Interviewer: The target is ribose 5-phosphate isomerase from Clostridium, with this sequence: MIDRYYKIIELLCTYYDIDINQSKDFLRSRENKYMFLLLMKKYDCVKKEELMNILKAKSSRSINYNVKKAEEKFLINKEFRDKYLYVEEEIEKML

The starting design is a 65-residue minibinder: MLTEAEDFALLLRYFYFKFGPRYAETPDGKAALRAARAGDAREFQRSLLKIHDKAIEDEEREARQ

Backbone model:
């Protein structure tokens, strides 16, 4: 749902102290991209084709690879888990 | 911020929710549960990663069918 997508983007920009007008630069960071992908998967906000366009990915295989890497980071990196869980909690307040 | 104990409990819940229906009785699932019972968070996370990789392989194979 596109409305949910924009709410999540706004929250991410606030959390990372990033100007929403610079949100494409936000996604160039690997950690930020991984956070974004986990949230998009959890909340089913956009289709994979749209994710490819947003991330400037050349293929759906690239998206699948990055989702895999994001999930790996979540499983092994407590600092990243703490950030994800905080953001997830804030999103749940909006719903 | 979660404590280390709370974080371990979260990962154990993630294991059951995400992988339990299909992967708990596999060799890697059993290894994960043994590590959890031993309080070995590092080994538990390593087992989770193996299960995650297996689940991705299974999903990709099933998508091609």
């Amino acid at each position: 749902m596109i409305d949910r997508y924009y709410k999540i983007i706004e929250l991410l920009c606030t959390y990372y102290d990033i100007d929403i007008n610079q949100s494409k630069d936000f996604l160039r960071s690997r950690e930020n991209k991984y956070m974004f992908l986990l949230l998009m998967k959890k909340y089913d906000c956009v289709k994979k084709e749209e994710l490819m366009n947003i991330l400037k990915a050349k293929s759906s295989r690239s998206i699948n690879y990055n989702v895999k890497k994001a999930e790996e980071k979540f499983l092994i990196n407590k600092e990243f888990r703490d950030k994800y869980l905080y953001v997830e909690e804030e999103i749940e307040k909006m719903l | 911020m979660l404590t280390e104990a709370e974080d371990f409990a979260l990962l154990l819940r993630y294991f059951y929710f995400k992988f339990g229906p299909r992967y708990a009785e596999t060799p890697d699932g059993k290894a994960a549960l043994r590590a959890a019972r031993a309080g070995d968070a590092r080994e538990f996370q390593r087992s989770l990663l193996k299960i995650h990789d297996k689940a991705i392989e299974d999903e990709e194979r099933e998508a091609r069918q």

Where does it sit?

Designer: On a mostly helical site, where the target's hydrophobic F74, L75, I76 and L85 lie among charged residues, including K41, E71, E72, K78, R81 and D82. The binder presents its N-terminal loop and helices 1 and 3. Every structure and outcome here is computed, and none is measured.

Interviewer: With that design as the baseline, what do the binder mutations L10->F, L11->E, L48->W and H52->S do together?

Designer: The modelled interface deteriorates sharply. In the baseline, L10 rests on target F74 and L85, L11 on R81, and H52 on E71 and L75, which L48 grazes. The mutant cannot be placed reliably, and no single mutation can be blamed.

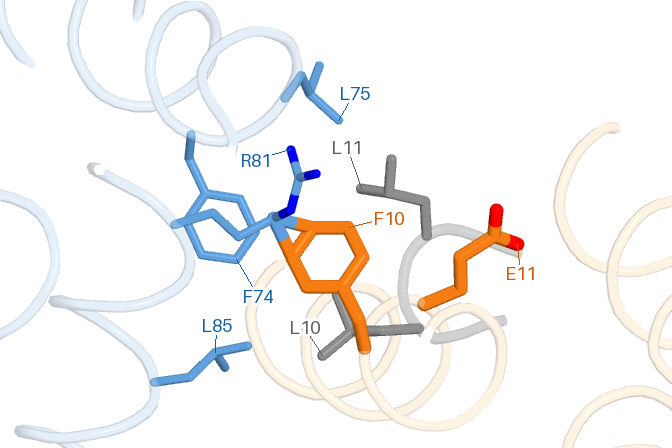
L10->F and L11->E near target F74, L75, R81 and L85, with old side chains gray, new ones orange and target residues blue. Here and below, any dashes link polar atoms that lie close in one sampled model; the text goes by what most predictions agree on, which may be fewer bonds.

Interviewer: What about M1->R in the opening loop?

Designer: It is predicted to be neutral, so the baseline stays. Methionine only brushes target D82, and arginine lies near the like-charged target K78, apparently at little cost.

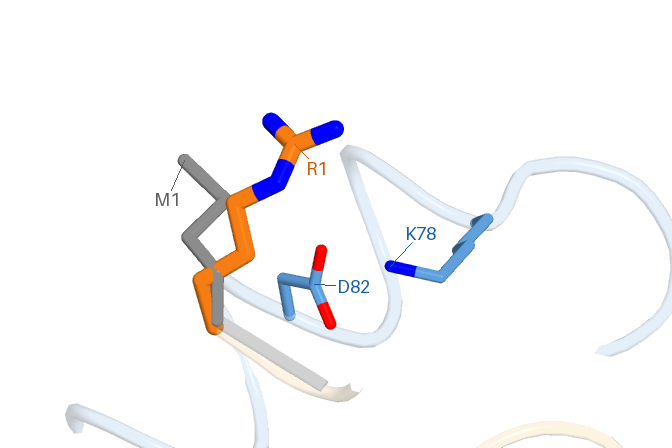
M1->R beside target K78 and D82.

Interviewer: And M1->S, L11->T, H52->F and D53->K?

Designer: Predicted affinity falls steeply. Lysine might relieve the repulsion between binder D53 and target E72, but the mutant also replaces the side chains lying against target R81, E71 and L75. Without a dependable pose, these effects cannot be separated.

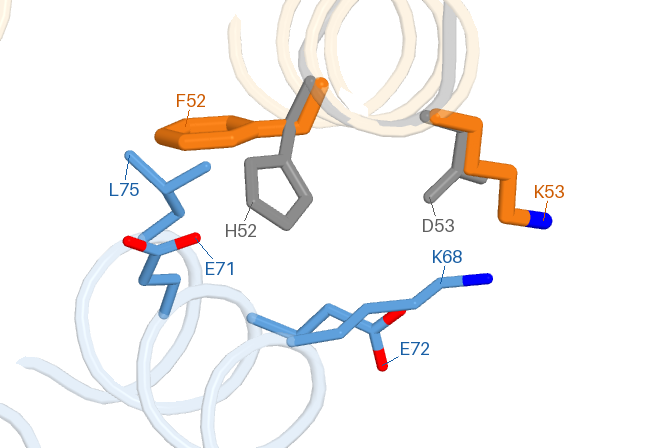
H52->F and D53->K laid onto the baseline pose, near target K68, E71, E72 and L75.

Interviewer: How does M1->K with T3->D, K18->W and L49->W fare?

Designer: It is computed to be unfavorable. Binder W18 lies against target L38, K41 and E71, while W49 hydrogen-bonds to target E72 but leaves I76. Positions 1 and 3 lose their faint contacts. The binder shifts, and L2 loses its backbone hydrogen bonds to target K78 and D82, which may outweigh the gains.

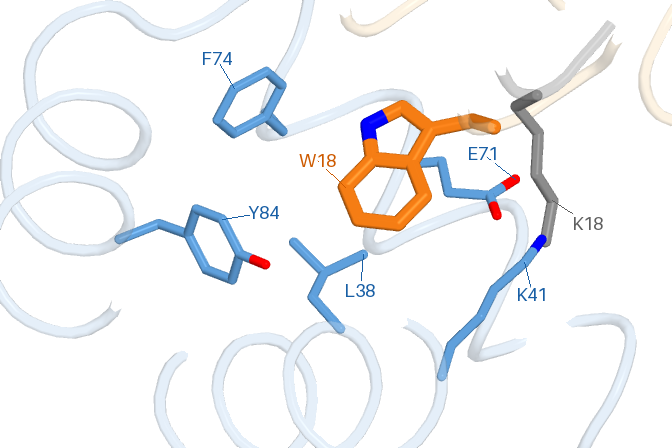
K18->W near target L38, K41 and E71, with the old binder laid onto the new pose.

Interviewer: What happens with T3->S, L10->F, L11->F and D53->Q?

Designer: That mutant is predicted to be strongly deleterious. Two bulky rings replace the helix 1 leucines that meet target F74, R81 and L85. Crowding is plausible, but no trustworthy pose emerges to show it.

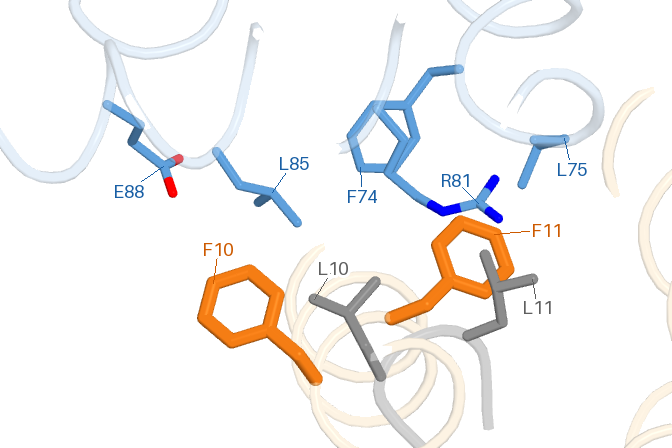
L10->F and L11->F near target F74, L75, R81 and L85.

Interviewer: And L49->R alone?

Designer: It is predicted to weaken binding greatly, leaving the binder's placement uncertain. L49, in helix 3, sits against target E72 and I76. Arginine could in principle pair with that glutamate, so I infer that leucine's nonpolar fit matters more here.

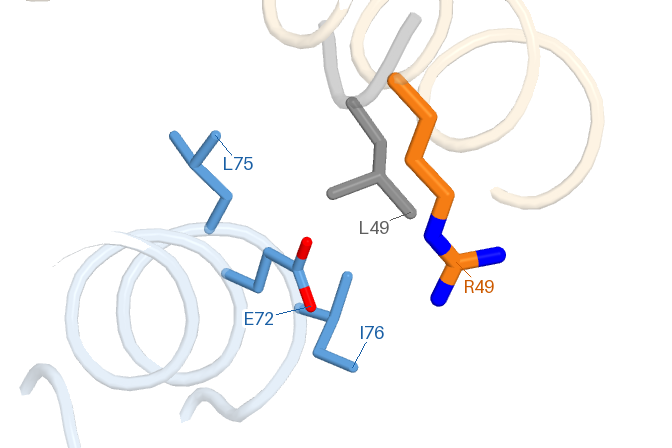
L49->R laid onto the baseline pose, beside target E72, L75 and I76.

Interviewer: What does pairing D7->H with L10->F do?

Designer: Predicted affinity falls, and the pose becomes unreliable. Binder D7 leans on target K78 and forms a salt bridge with R81. A mostly uncharged histidine would forfeit that bridge, a possible cause, although position 10 changes too.

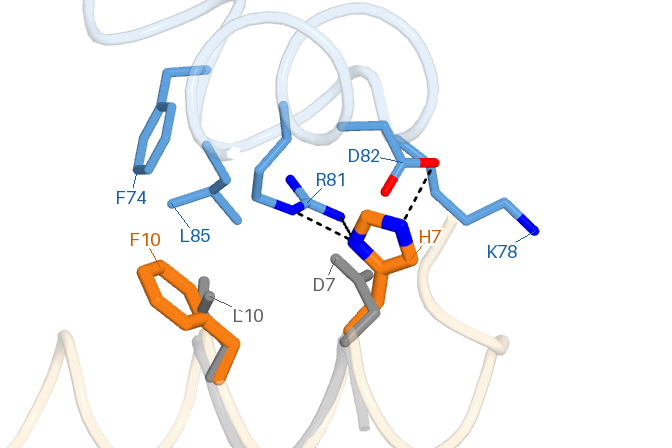
D7->H and L10->F among target F74, K78, R81, D82 and L85.

Interviewer: How about K18->R?

Designer: The modelled interface improves greatly, and this becomes the baseline. Lysine, in helix 1, simply sits near the like-charged target K41. Arginine still does, but it also settles against target E71 in a salt bridge, probably helped by its longer reach and broad charged tip. Elsewhere, binder L2 gains contact with target R81 and D82, and binder L10 with R81.

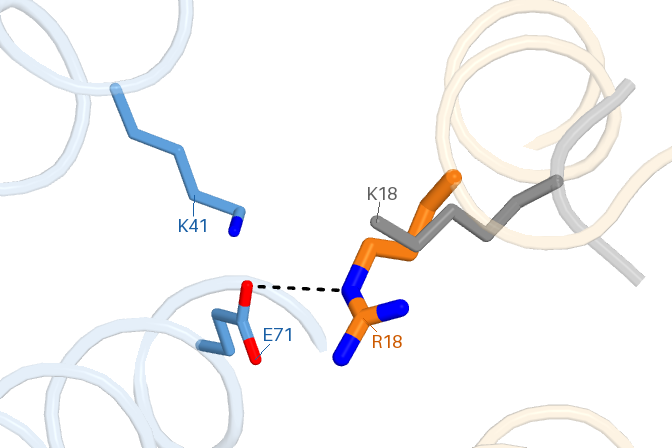
K18->R beside target K41 and E71.

Interviewer: What does A32->L do in helix 2?

Designer: It is predicted to be deleterious. Neither side chain holds a contact with the target, yet binder L2 loses target R81 and D82, and binder L10 loses target F74. The effect seems indirect, and the contacts don't reveal its origin.

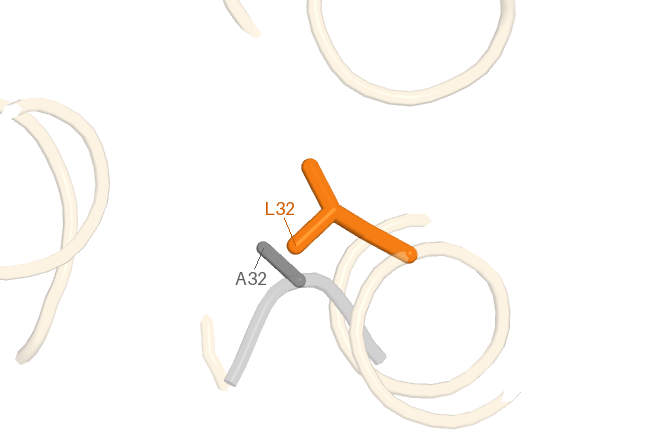
A32->L, with no target residue close enough to draw.

Interviewer: And L10->F, H52->Y, D53->R and I56->V together?

Designer: Predicted affinity rises, and all four join the baseline. R53 turns repulsion from target E72 into a salt bridge. Y52 keeps what histidine has by now, contact with target K68, E71 and L75 and a hydrogen bond to E71, and adds E72. F10 retains leucine's partners, V56 only skims target K68, and binder L2 loses some packing. The charge reversal is an appealing explanation, but it isn't isolated. Evidently F10 can be accommodated, despite the earlier mutants containing it.

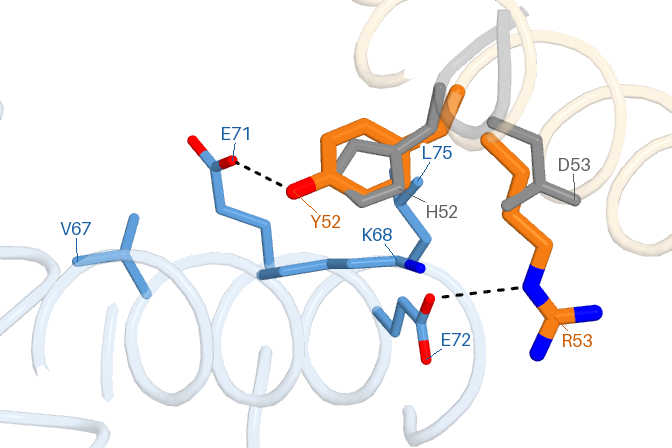
H52->Y and D53->R facing target K68, E71, E72 and L75.

Interviewer: What comes of F8->M with Y14->L?

Designer: The pair is predicted to be beneficial and is carried forward. Position 8 has no lasting target contact either way. Y14 presses on target F74 and L75, whereas leucine only grazes them. Binder Q45 gains target I76, while binder L48 loses target L75. A smaller residue 14 may let the helices settle differently, but the contacts don't clearly explain the gain.

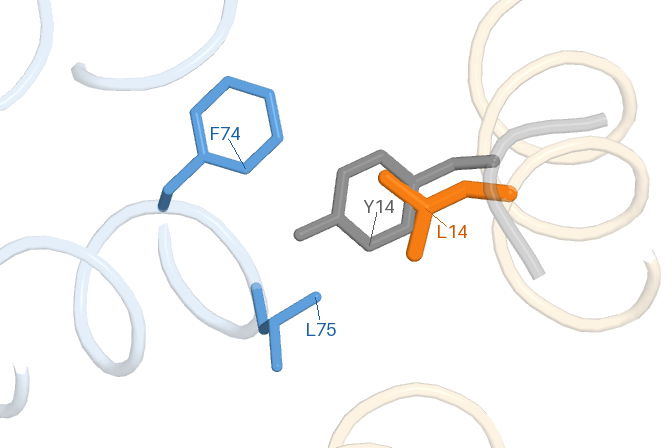
Y14->L beside target F74 and L75.

Interviewer: What about L11->I?

Designer: It is computed to be highly unfavorable. L11 lies against target R81, and with isoleucine no convincing pose remains. The two are equally large and both hydrophobic, so shape probably matters: isoleucine branches nearer the backbone and suits helices less well.

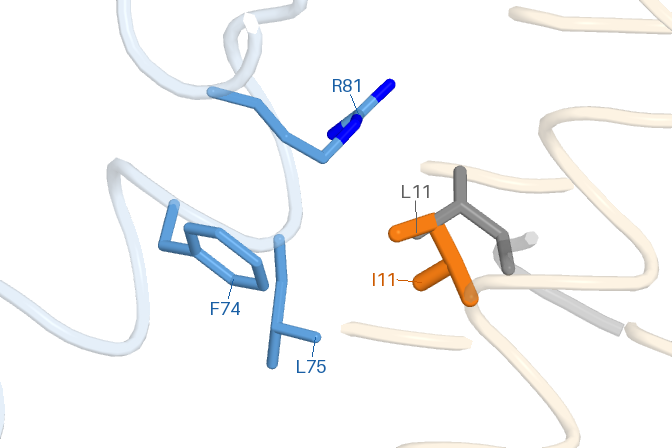
L11->I near target F74, L75 and R81.

Interviewer: And M1->Y, L2->K, E4->W and L11->D?

Designer: The modelled interface deteriorates severely, with no reliable placement. In the baseline, M1 touches target D82, L2's backbone bonds to K78 and D82, and E4 brushes K78. Losing L11 against target R81 could be enough, given the isoleucine result, though the other mutations may contribute.

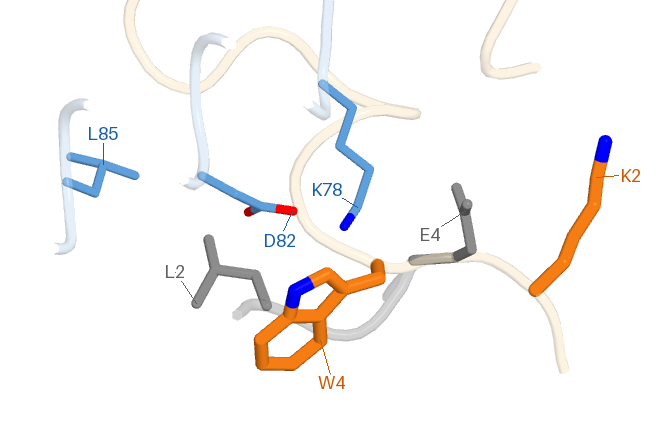
L2->K and E4->W laid onto the baseline pose, near target K78, D82 and L85.

Interviewer: How does A31->R fare?

Designer: Predicted affinity is essentially unchanged, and alanine stays. Neither residue at this helix 2 position engages the target steadily.

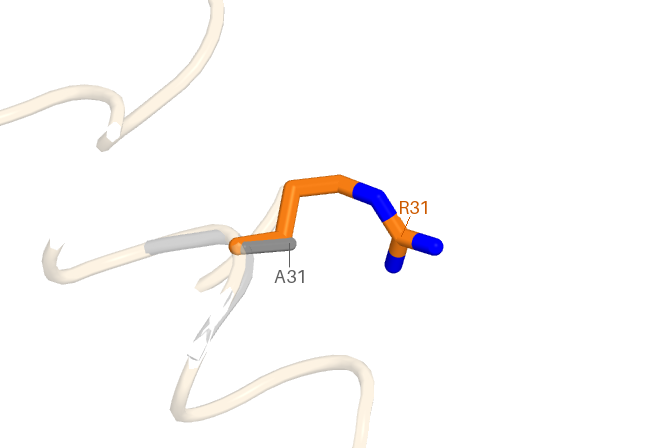
A31->R, with no target residue near enough to show.

Interviewer: What about E4->Q with A32->L?

Designer: They are predicted to weaken binding. Position 4 still skims target K78, and position 32 stays off the interface. Despite new contacts from helix 3, binder R18 loses its bridge to target E71, and L2 its backbone bond to target D82. A32->L is the likelier culprit, being unfavorable alone.

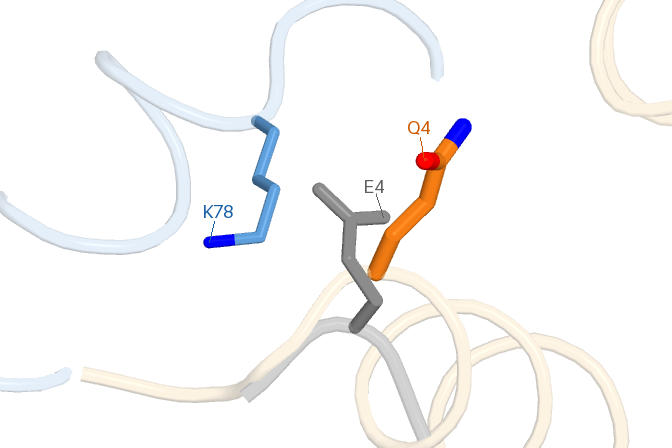
E4->Q beside target K78.

Interviewer: And F10->L, L49->F, V56->I and E60->D?

Designer: Predicted affinity falls a long way, and the pose is undetermined. Positions 10 and 56 return to residues that earlier baselines accommodate, and E60 has no stable target partner. Suspicion therefore rests on the ring replacing L49 against target E72 and I76, though that is an inference.

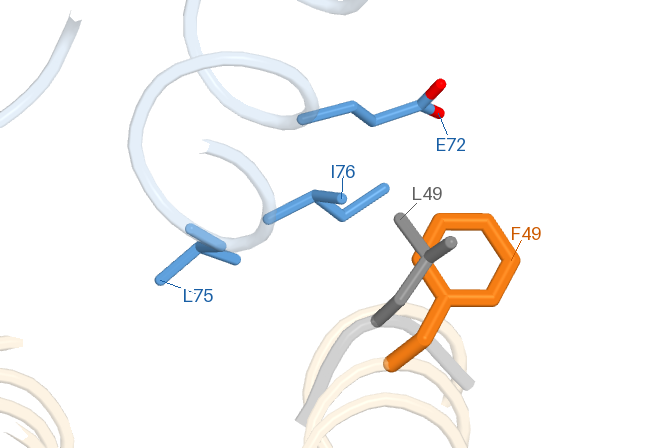
L49->F near target E72, L75 and I76.

Interviewer: What do D7->P and R53->K do?

Designer: They are predicted to be severely deleterious, with no credible pose. Both replace salt-bridging residues: D7 pairs with target R81, and R53 with target E72. Proline removes the charge and may distort helix 1, while lysine keeps its charge but has less reach. Either could contribute.

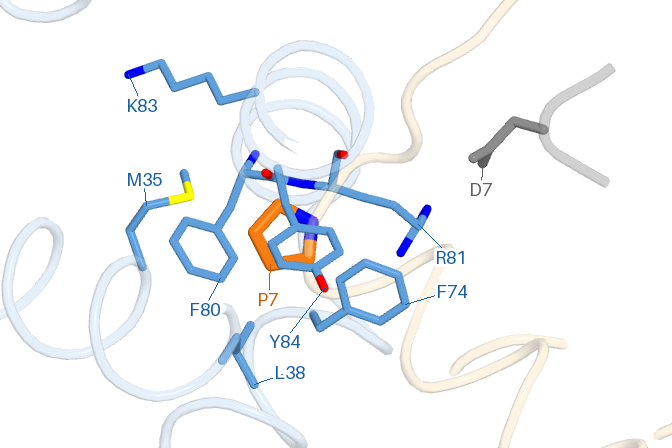
D7->P laid onto the baseline pose, with target residues including F74, F80, R81 and Y84.

Interviewer: How about T3->E, Q45->R, L49->Q and V56->F?

Designer: That combination is computed to be very unfavorable. Q45 and L49 both cover target I76, whereas T3 and V56 only brush target K78 and K68. More polar groups around that isoleucine may be costly, but the mutant's placement is too uncertain to tell.

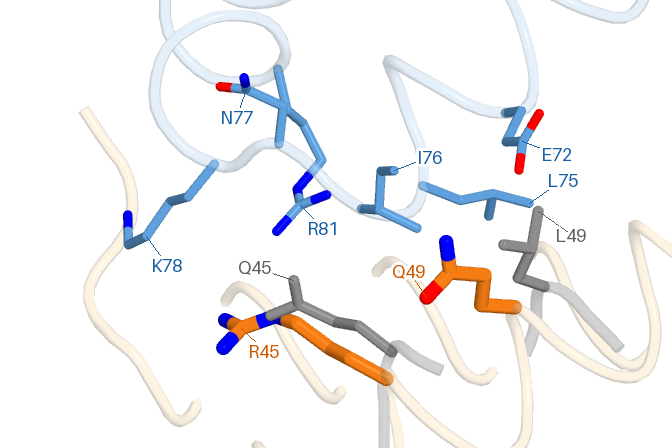
Q45->R and L49->Q near target E72, L75, I76 and N77.

Interviewer: And L14->A?

Designer: The modelled interface deteriorates drastically. Alanine loses leucine's light contact with target F74 and L75. Binder R18 also loses its bridge to target E71, F10 its contact with R81, and L2 its backbone bond to D82. Since tyrosine and leucine both support the interface, position 14 seems to need some bulk to seat helix 1.

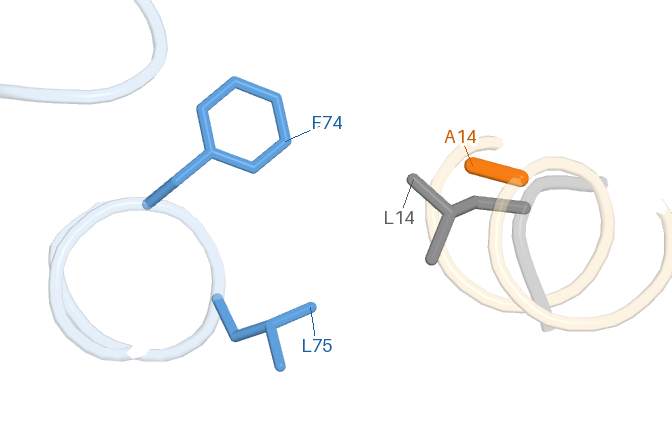
L14->A beside target F74 and L75.

Interviewer: Which design comes out best overall?

Designer: The baseline carrying F8->M, L10->F, Y14->L, K18->R, H52->Y, D53->R and I56->V. Its interface is modelled with confidence, and its predicted binding is far stronger than the starting design's. Its sequence is: MLTEAEDMAFLLRLFYFRFGPRYAETPDGKAALRAARAGDAREFQRSLLKIYRKAVEDEEREARQ

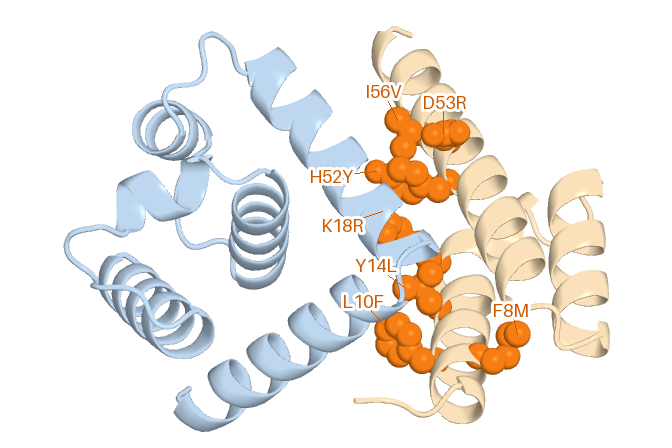
The whole final complex, with the target pale blue, the binder pale orange and side chains that differ from the start as orange spheres.

Interviewer: So what does this target want from a binder?

Designer: The predictions favor a closely fitted nonpolar center. On helix 1, that means phenylalanine or leucine at 10 against target F74, R81 and L85, leucine at 11 against target R81, and more bulk than alanine at 14. On helix 3, Q45 and L49 cover target I76, while Y52 lies across target L75 and hydrogen-bonds to E71.

Around that center they favor complementary charges: binder D7 with target R81, R18 with target E71, and R53 with target E72. Of these, only arginine at 18 has its benefit isolated. The opening loop adds backbone hydrogen bonds from L2 to target K78 and D82.

They disfavor replacing binder L11, even with isoleucine, putting arginine at 49, shrinking 14 to alanine, or enlarging A32 to leucine. Every mutant that replaces D7 or L49 also fares worse, though mostly alongside other mutations. A position with faint contacts, or none, can still matter to the modelled fit.